Interviewer: A binder for glutaredoxin has to displace water from a small protein whose surface mixes charged, polar and oily groups. How does a nanobody pay for that?

Designer: By fitting oily surfaces together and finding new partners for the polar groups it buries. Every structure and outcome here is computed by a predictive model, and none is measured.

Interviewer: The target is: METIDKIKQQIAENTILLYMKGSPKLPSCGFSSQASQALMACGEKFAYVDILQNPDIRAELPKYAQWPTFPQLWVEGELIGGCDIILEMFQKGELQPLIKEAAARNEGDAE

The starting nanobody, numbered sequentially along its chain, is: QVQLVESGGGLVQPGRSLRLSCAASGYDISRKIIAWYRQAPGKQRELVASINRYGYSHYADSVKGRFTISRDNGKNTVYLQMNSLKPEDTAVYYCNVLATNYWGQGTQVTVSS

The predicted pose of the binder on its target:
């Protein structure tokens, strides 16, 4: 499977997906730590990909997304942004409703 | 046919302002991140600003505080307000729908005394 096809599949199959350095339990950089903490505080399950354990994805995702940095938050197949955008939306109280609405739509679509 | 058409470029003196527009047709951009890139001669294309579907923006450090990206989904258009222009802002400016092949043809911005 080509790396680009793997990325497309991950984004399509996971309603809420965070590409990060490390894991939410053990983040490997401050930006990934802050982003994952903000996302965890939203109270919905999300998938993650540790790009340090996936060097092919680390190399290809910035080209595919045309977004040069990590972390990257993807919701319902669309890039939301990186750490600065995630934190700003969280601080303004707008990240949690976005996340909860996406989770609710995914459950409704499962019918 | 998907088209992105940039406009608003030109020759201006340092310290002046320009407003760029990126009008999309054949593609609804309302749920997409739209970005402005620029490319100076001999340099790689670089991200200048982006705006997500919720109106949250990201800026390169070199333009933060001077440039403002905005969107008008009703007109299927994204804008870049460029204030306090400097000679190093001289470049061709492109708009792009992130994670797609949709690019405009570019508009030239030249800042020169």
């Amino acid at each position: 499977m080509e790396t680009i096809d793997k990325i497309k599949q991950q984004i399509a199959e996971n309603t809420i997906l965070l590409y990060m350095k490390g894991s939410p339990k053990l983040p490997s950089c401050g930006f990934s730590s802050q982003a994952s903490q903000a996302l965890m505080a939203c109270g919905e399950k999300f998938a993650y990909v540790d790009i340090l354990q996936n060097p092919d994805i680390r190399a290809e995702l910035p080209k595919y997304a045309q977004w040069p940095t990590f972390p990257q938050l993807w919701v319902e197949g669309e890039l939301i942004g990186g750490c600065d955008i995630i934190l700003e939306m969280f601080q303004k109280g707008e990240l949690q409703p976005l996340i909860k609405e996406a989770a609710a739509r995914n459950e409704g679509d499962a019918e | 046919q998907v088209q992105l058409v940039e406009s608003g470029g030109g020759l201006v003196q340092p310290g002046r302002s320009l407003r760029l527009s990126c009008a999309a047709s054949g593609y609804d951009i309302s749920r997409k991140i739209i970005a402005w890139y620029r490319q100076a001669p001999g340099k790689q294309r670089e991200l200048v600003a982006s705006i997500n579907r919720y109106g949250y923006s990201h800026y390169a450090d070199s333009v933060k505080g001077r440039f403002t990206i905005s969107r008008d989904n009703g007109k299927n258009t994204v804008y870049l307000q460029m204030n306090s222009l400097k000679p190093e802002d001289t470049a061709v400016y492109y708009c792009n729908v992130l994670a797609t092949n949709y690019w405009g043809q570019g508009t030239q911005v030249t800042v020169s005394s």

What happens with the binder substitutions S to Y at position 50 and R to I at position 53, both in CDR2?

Designer: The mutant is a poorer predicted binder than the starting design, which remains our baseline. The model places neither one reliably on the target, so contacts cannot explain the difference.

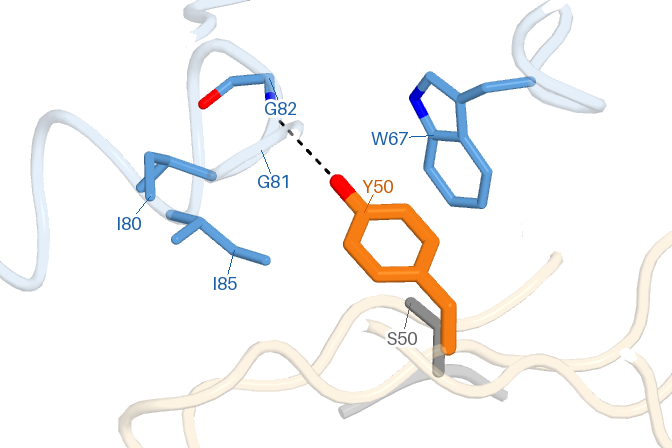
S to Y at position 50 near target W67, I80 and I85, with the old side chain gray, the new one orange and target residues blue. These views use one predicted model apiece and draw its polar contacts as dashes; the description keeps to bonds found in a majority of the models.

Interviewer: And K to F at position 32, in CDR1, with R to E at position 53?

Designer: That is expected to be a weaker binder. It removes two positive charges and adds a negative one, but the pose stays uncertain and the baseline stands.

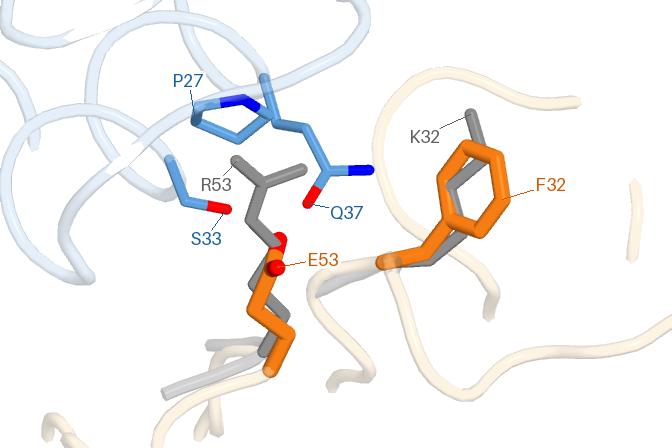
K to F at position 32 and R to E at position 53, with target P27, S33 and Q37 and the old binder overlaid on the new pose.

Interviewer: Within CDR2, what about N to V at position 52 and Y to R at position 56?

Designer: This is a poorer predicted binder too. An amide and an aromatic ring go together, and without a trustworthy pose I cannot blame either.

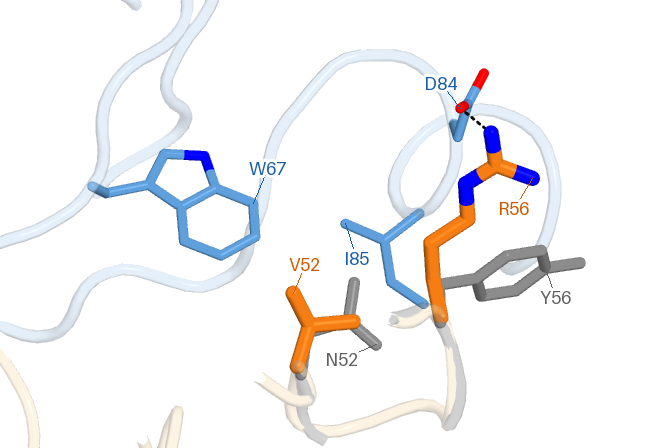
N to V at position 52 and Y to R at position 56, with target W67, D84 and I85 and the old binder overlaid on the new pose.

Interviewer: Suppose we have R to Y at position 53 and Y to K at position 54?

Designer: We expect a weaker binder. The positive charge and the ring effectively trade places, and the model still finds no settled arrangement.

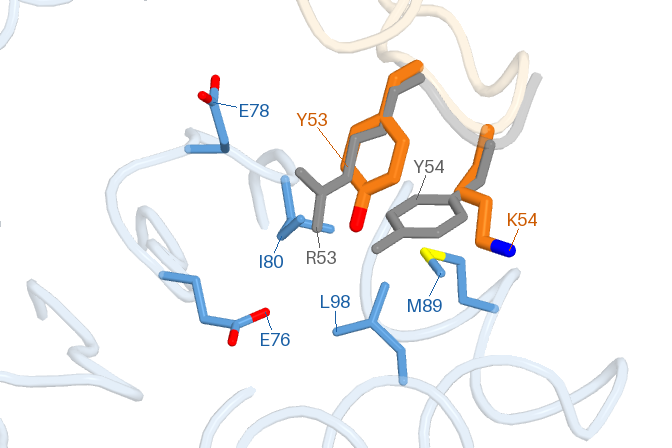
R to Y at position 53 and Y to K at position 54, with target E76, E78, I80, M89 and L98.

Interviewer: How about R to G at position 53 with Y to L at position 56?

Designer: Again a poorer predicted binder, with no dependable pose. Each mutant lacking R53 has fared worse, but each carries another substitution, so the arginine's own role is unresolved.

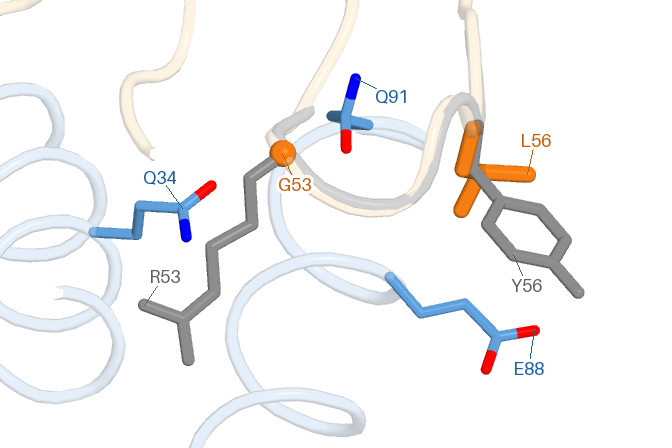
R to G at position 53 and Y to L at position 56, with target Q34, E88 and Q91 and the old binder overlaid on the new pose.

Interviewer: What does I to M at position 33, in CDR1, do alone?

Designer: It is expected to be a much stronger binder, and it becomes the baseline. A confident pose appears, with binder M33 lying against target W67 and L79. Methionine is longer than isoleucine, unbranched and flexible, which plausibly lets it settle into this hydrophobic patch.

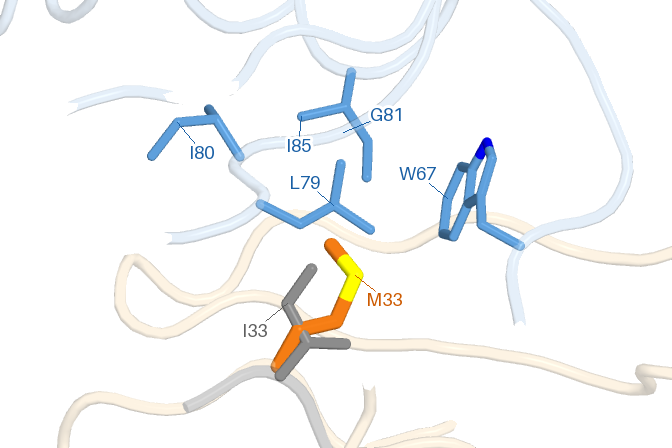
I to M at position 33, with target W67, L79, I80, G81 and I85.

Interviewer: From that baseline, what about N to S at position 52?

Designer: That is a far poorer predicted binder. Binder N52 hydrogen-bonds to the backbone of target I80, in a strand, whereas serine leaves the pose uncertain. Its shorter side chain probably cannot stand in for the amide.

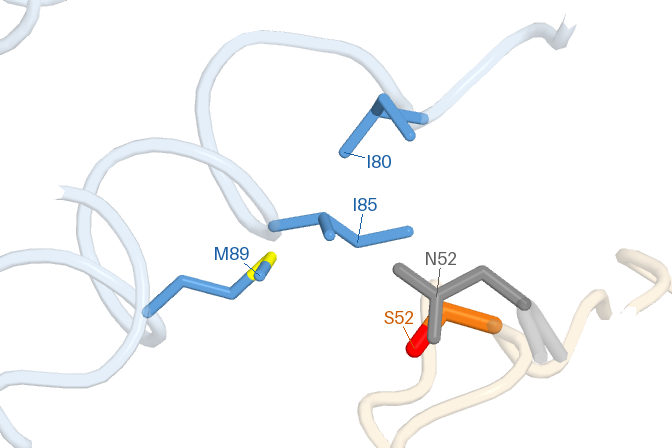
N to S at position 52, with target I80, I85 and M89.

Interviewer: And S to G at position 50 with N to D at position 52?

Designer: The mutant is expected to be a much weaker binder. Binder G50 grazes target W67, as serine does, but D52 loses the hydrogen bond and only brushes I80 and I85. Binder L47 gains contact with W67 and binder A99 a backbone hydrogen bond with target A65, without rescuing it. Aspartate lacks asparagine's hydrogen-bond donor, a likely cause, though glycine may contribute.

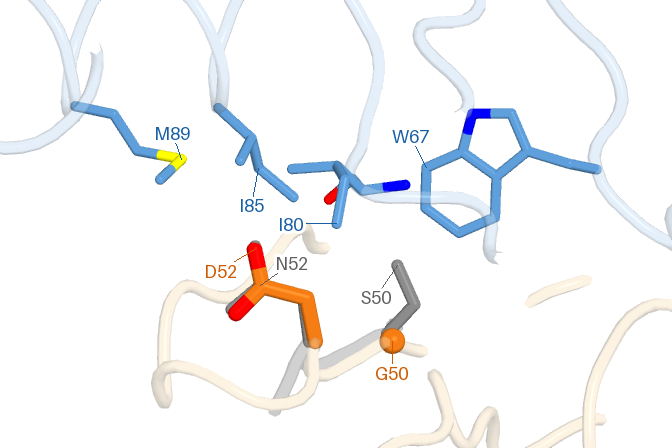
S to G at position 50 and N to D at position 52, with target W67, I80, I85 and M89.

Interviewer: What about just S to M at position 50?

Designer: It is a poorer predicted binder, so serine stays. Methionine rests against target W67, which serine hardly reaches, so the contacts do not explain the loss. More contact need not mean a better fit.

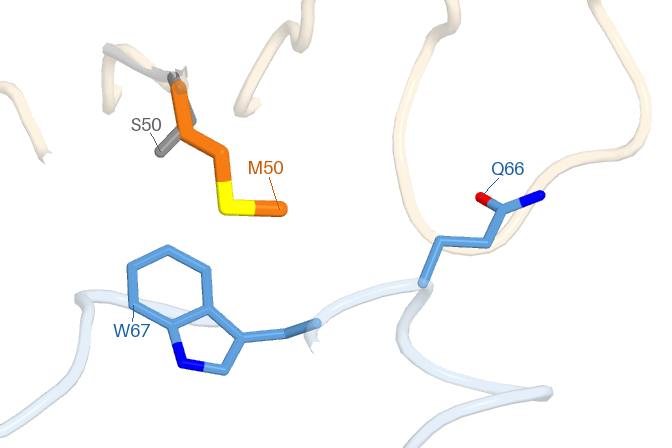
S to M at position 50, with target Q66 and W67.

Interviewer: Take R to K at position 31, in CDR1, and L to M at position 98, in the binder's CDR3.

Designer: Predicted binding is essentially unchanged, and we keep the baseline. Either basic residue just skims target E78, and either hydrophobic one sits against target Q66 and W67. The backbone bond between binder A99 and target A65 appears, with no evident net benefit.

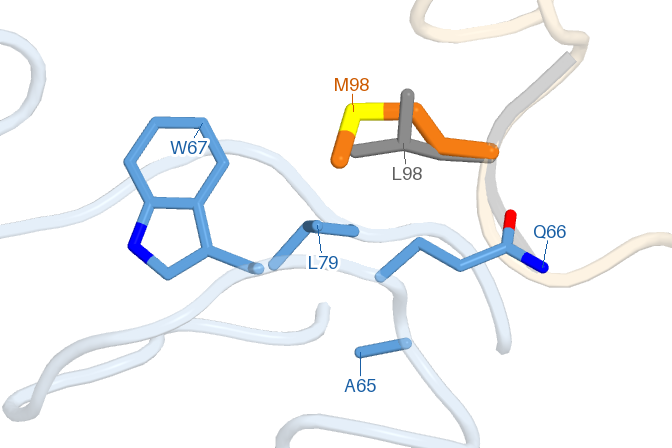
L to M at binder position 98, with target A65, Q66, W67 and L79.

Interviewer: What of Y to F at both positions 54 and 56?

Designer: This is a better predicted binder, and both substitutions enter the baseline. Binder F54 keeps the tyrosine's contacts with target M89 and L98. F56 still spans target I85, E88, M89, K92 and E94, though the hydrogen bond to E94 goes. Binder N96 now meets target Q66, and the A99 backbone bond forms. Perhaps rings without hydroxyls are cheaper to bury on this helical face, but neither substitution can be credited alone.

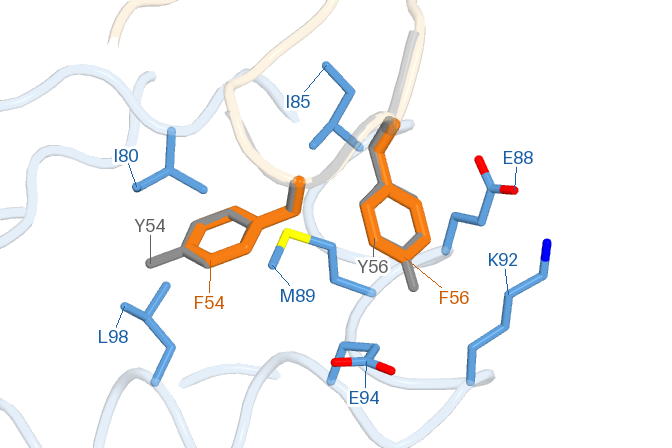
Y to F at positions 54 and 56, with target I80, I85, E88, M89, K92, E94 and L98.

Interviewer: Then F to M at position 56?

Designer: We expect a much weaker binder. Methionine keeps target I85, E88, M89 and K92 but loses E94, and binder N96 parts from target Q66. A flexible chain probably covers this surface less well than a broad, rigid ring.

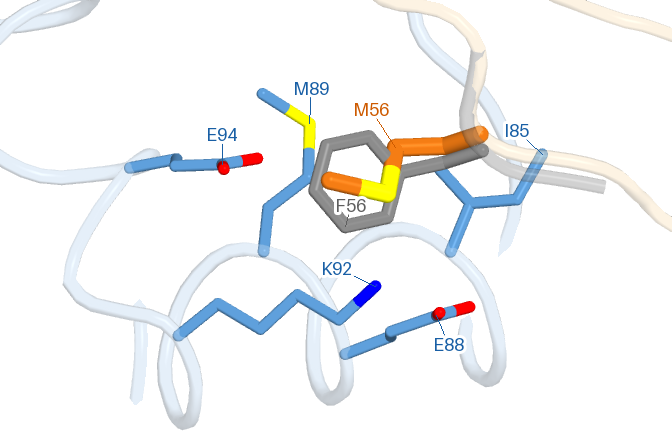
F to M at position 56, with target I85, E88, M89, K92 and E94.

Interviewer: And S to D at position 50 with F to H at position 54?

Designer: A far poorer predicted binder results, and the model can no longer place it confidently. The pair puts a charge where serine grazes target W67, and a polar ring where phenylalanine meets target M89 and L98. Either could be costly in such oily surroundings.

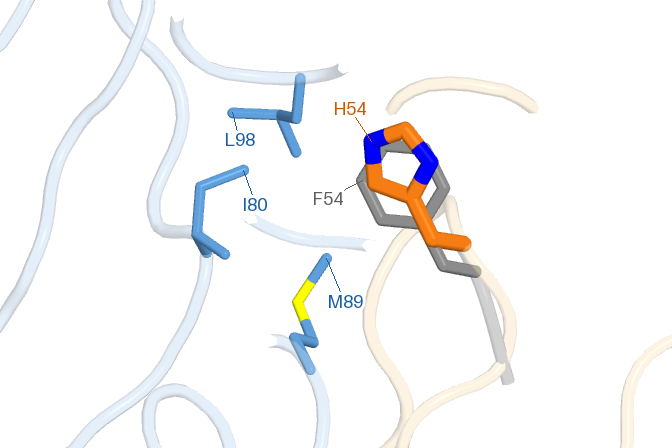
F to H at position 54, with target I80, M89 and L98.

Interviewer: What happens with S to R at position 57, in CDR2, and N to G at position 101, in CDR3?

Designer: The mutant is expected to be a stronger binder and takes over as the baseline. Like serine, R57 only brushes target D84, I85 and E88. Binder N101 has no consistent contact, whereas the G101 backbone hydrogen-bonds to target Q66. Binder M33 adds target G81 and binder L47 meets W67, while binder Y37 loses its packing against Q66. Glycine may let the loop adjust, and arginine may suit the acidic neighbourhood, but their effects cannot be separated.

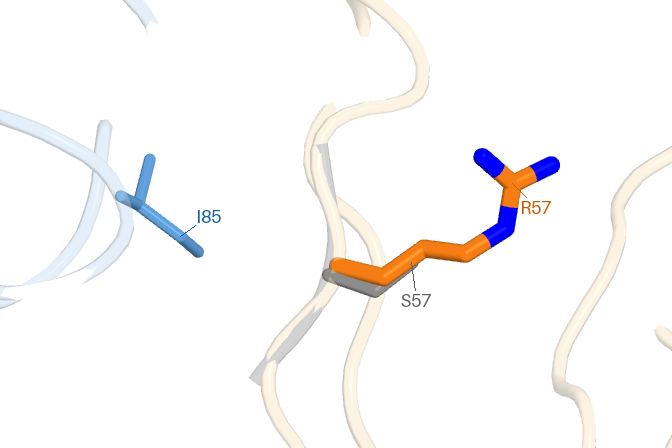
S to R at position 57, with target I85.

Interviewer: How does F to V at position 56 fare?

Designer: It is a poorer predicted binder. Valine retains target I85, E88 and M89 but falls short of K92 and E94. As with methionine, hydrophobicity alone seems insufficient, though the contacts do not explain why valine costs less.

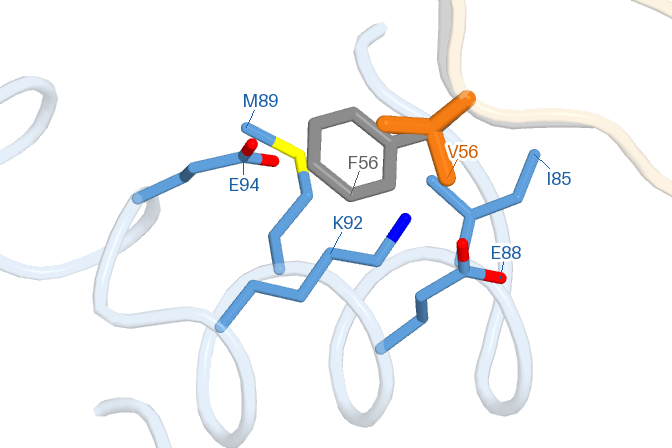
F to V at position 56, with target I85, E88, M89, K92 and E94.

Interviewer: And N to M at position 52?

Designer: That is expected to be a much weaker binder. Methionine cannot reproduce the side-chain hydrogen bond to the backbone of target I80, and the pose becomes unreliable. Together with serine and aspartate, this suggests the site needs the amide's particular reach and chemistry.

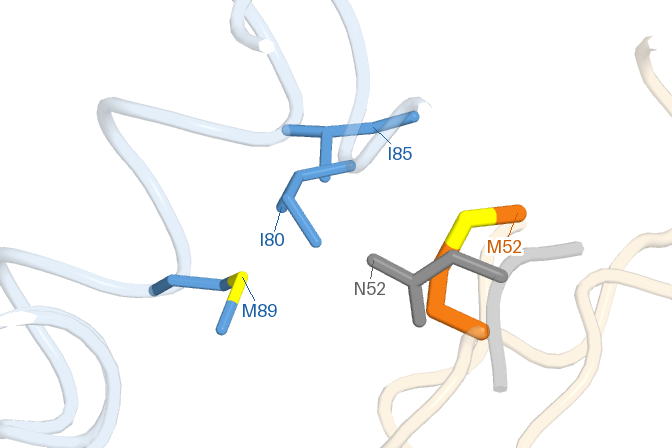
N to M at position 52, with target I80, I85 and M89.

Interviewer: Which design comes out best overall?

Designer: The one carrying M33, F54, F56, R57 and G101. It is a far better predicted binder than the start, with a confidently modelled interface. Its sequence is: QVQLVESGGGLVQPGRSLRLSCAASGYDISRKMIAWYRQAPGKQRELVASINRFGFRHYADSVKGRFTISRDNGKNTVYLQMNSLKPEDTAVYYCNVLATGYWGQGTQVTVSS

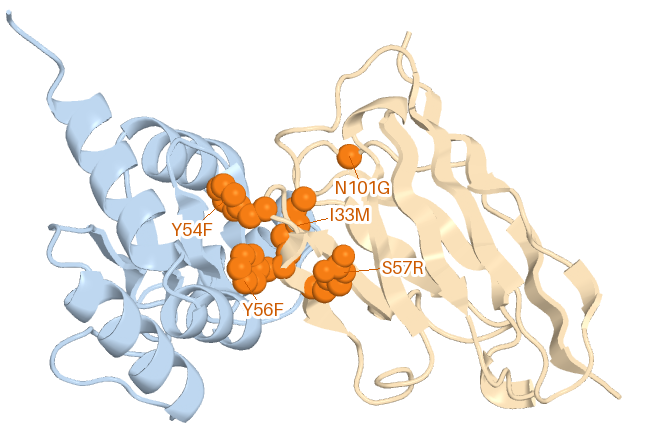
The whole final complex, with the target pale blue, the binder pale orange and side chains that differ from the start as orange spheres.

Interviewer: So what does this target want from a binder?

Designer: The predictions favor methionine at binder position 33, against target W67, L79 and G81, and asparagine at 52, bonded to the I80 backbone. They favor phenylalanines at 54 and 56, the first over target M89 and L98 and the second across the helical surface from I85 to E94. Small serine suits position 50, beside W67.

Around that core, the model has the backbone of binder residues 99 to 101 hydrogen-bonding to target Q66, and binder L98 against Q66, W67 and L79. Arginine at 57 and glycine at 101 are favored as a pair. Binder K32 forms a salt bridge with target E78, while binder H58 hydrogen-bonds to D84 and binder Y37 to the Q66 backbone, though no mutant isolates these.

The predictions argue against replacing N52, trading the ring at 56 for an aliphatic chain, putting a bulky residue at 50, or combining a charge at 50 with a polar ring at 54.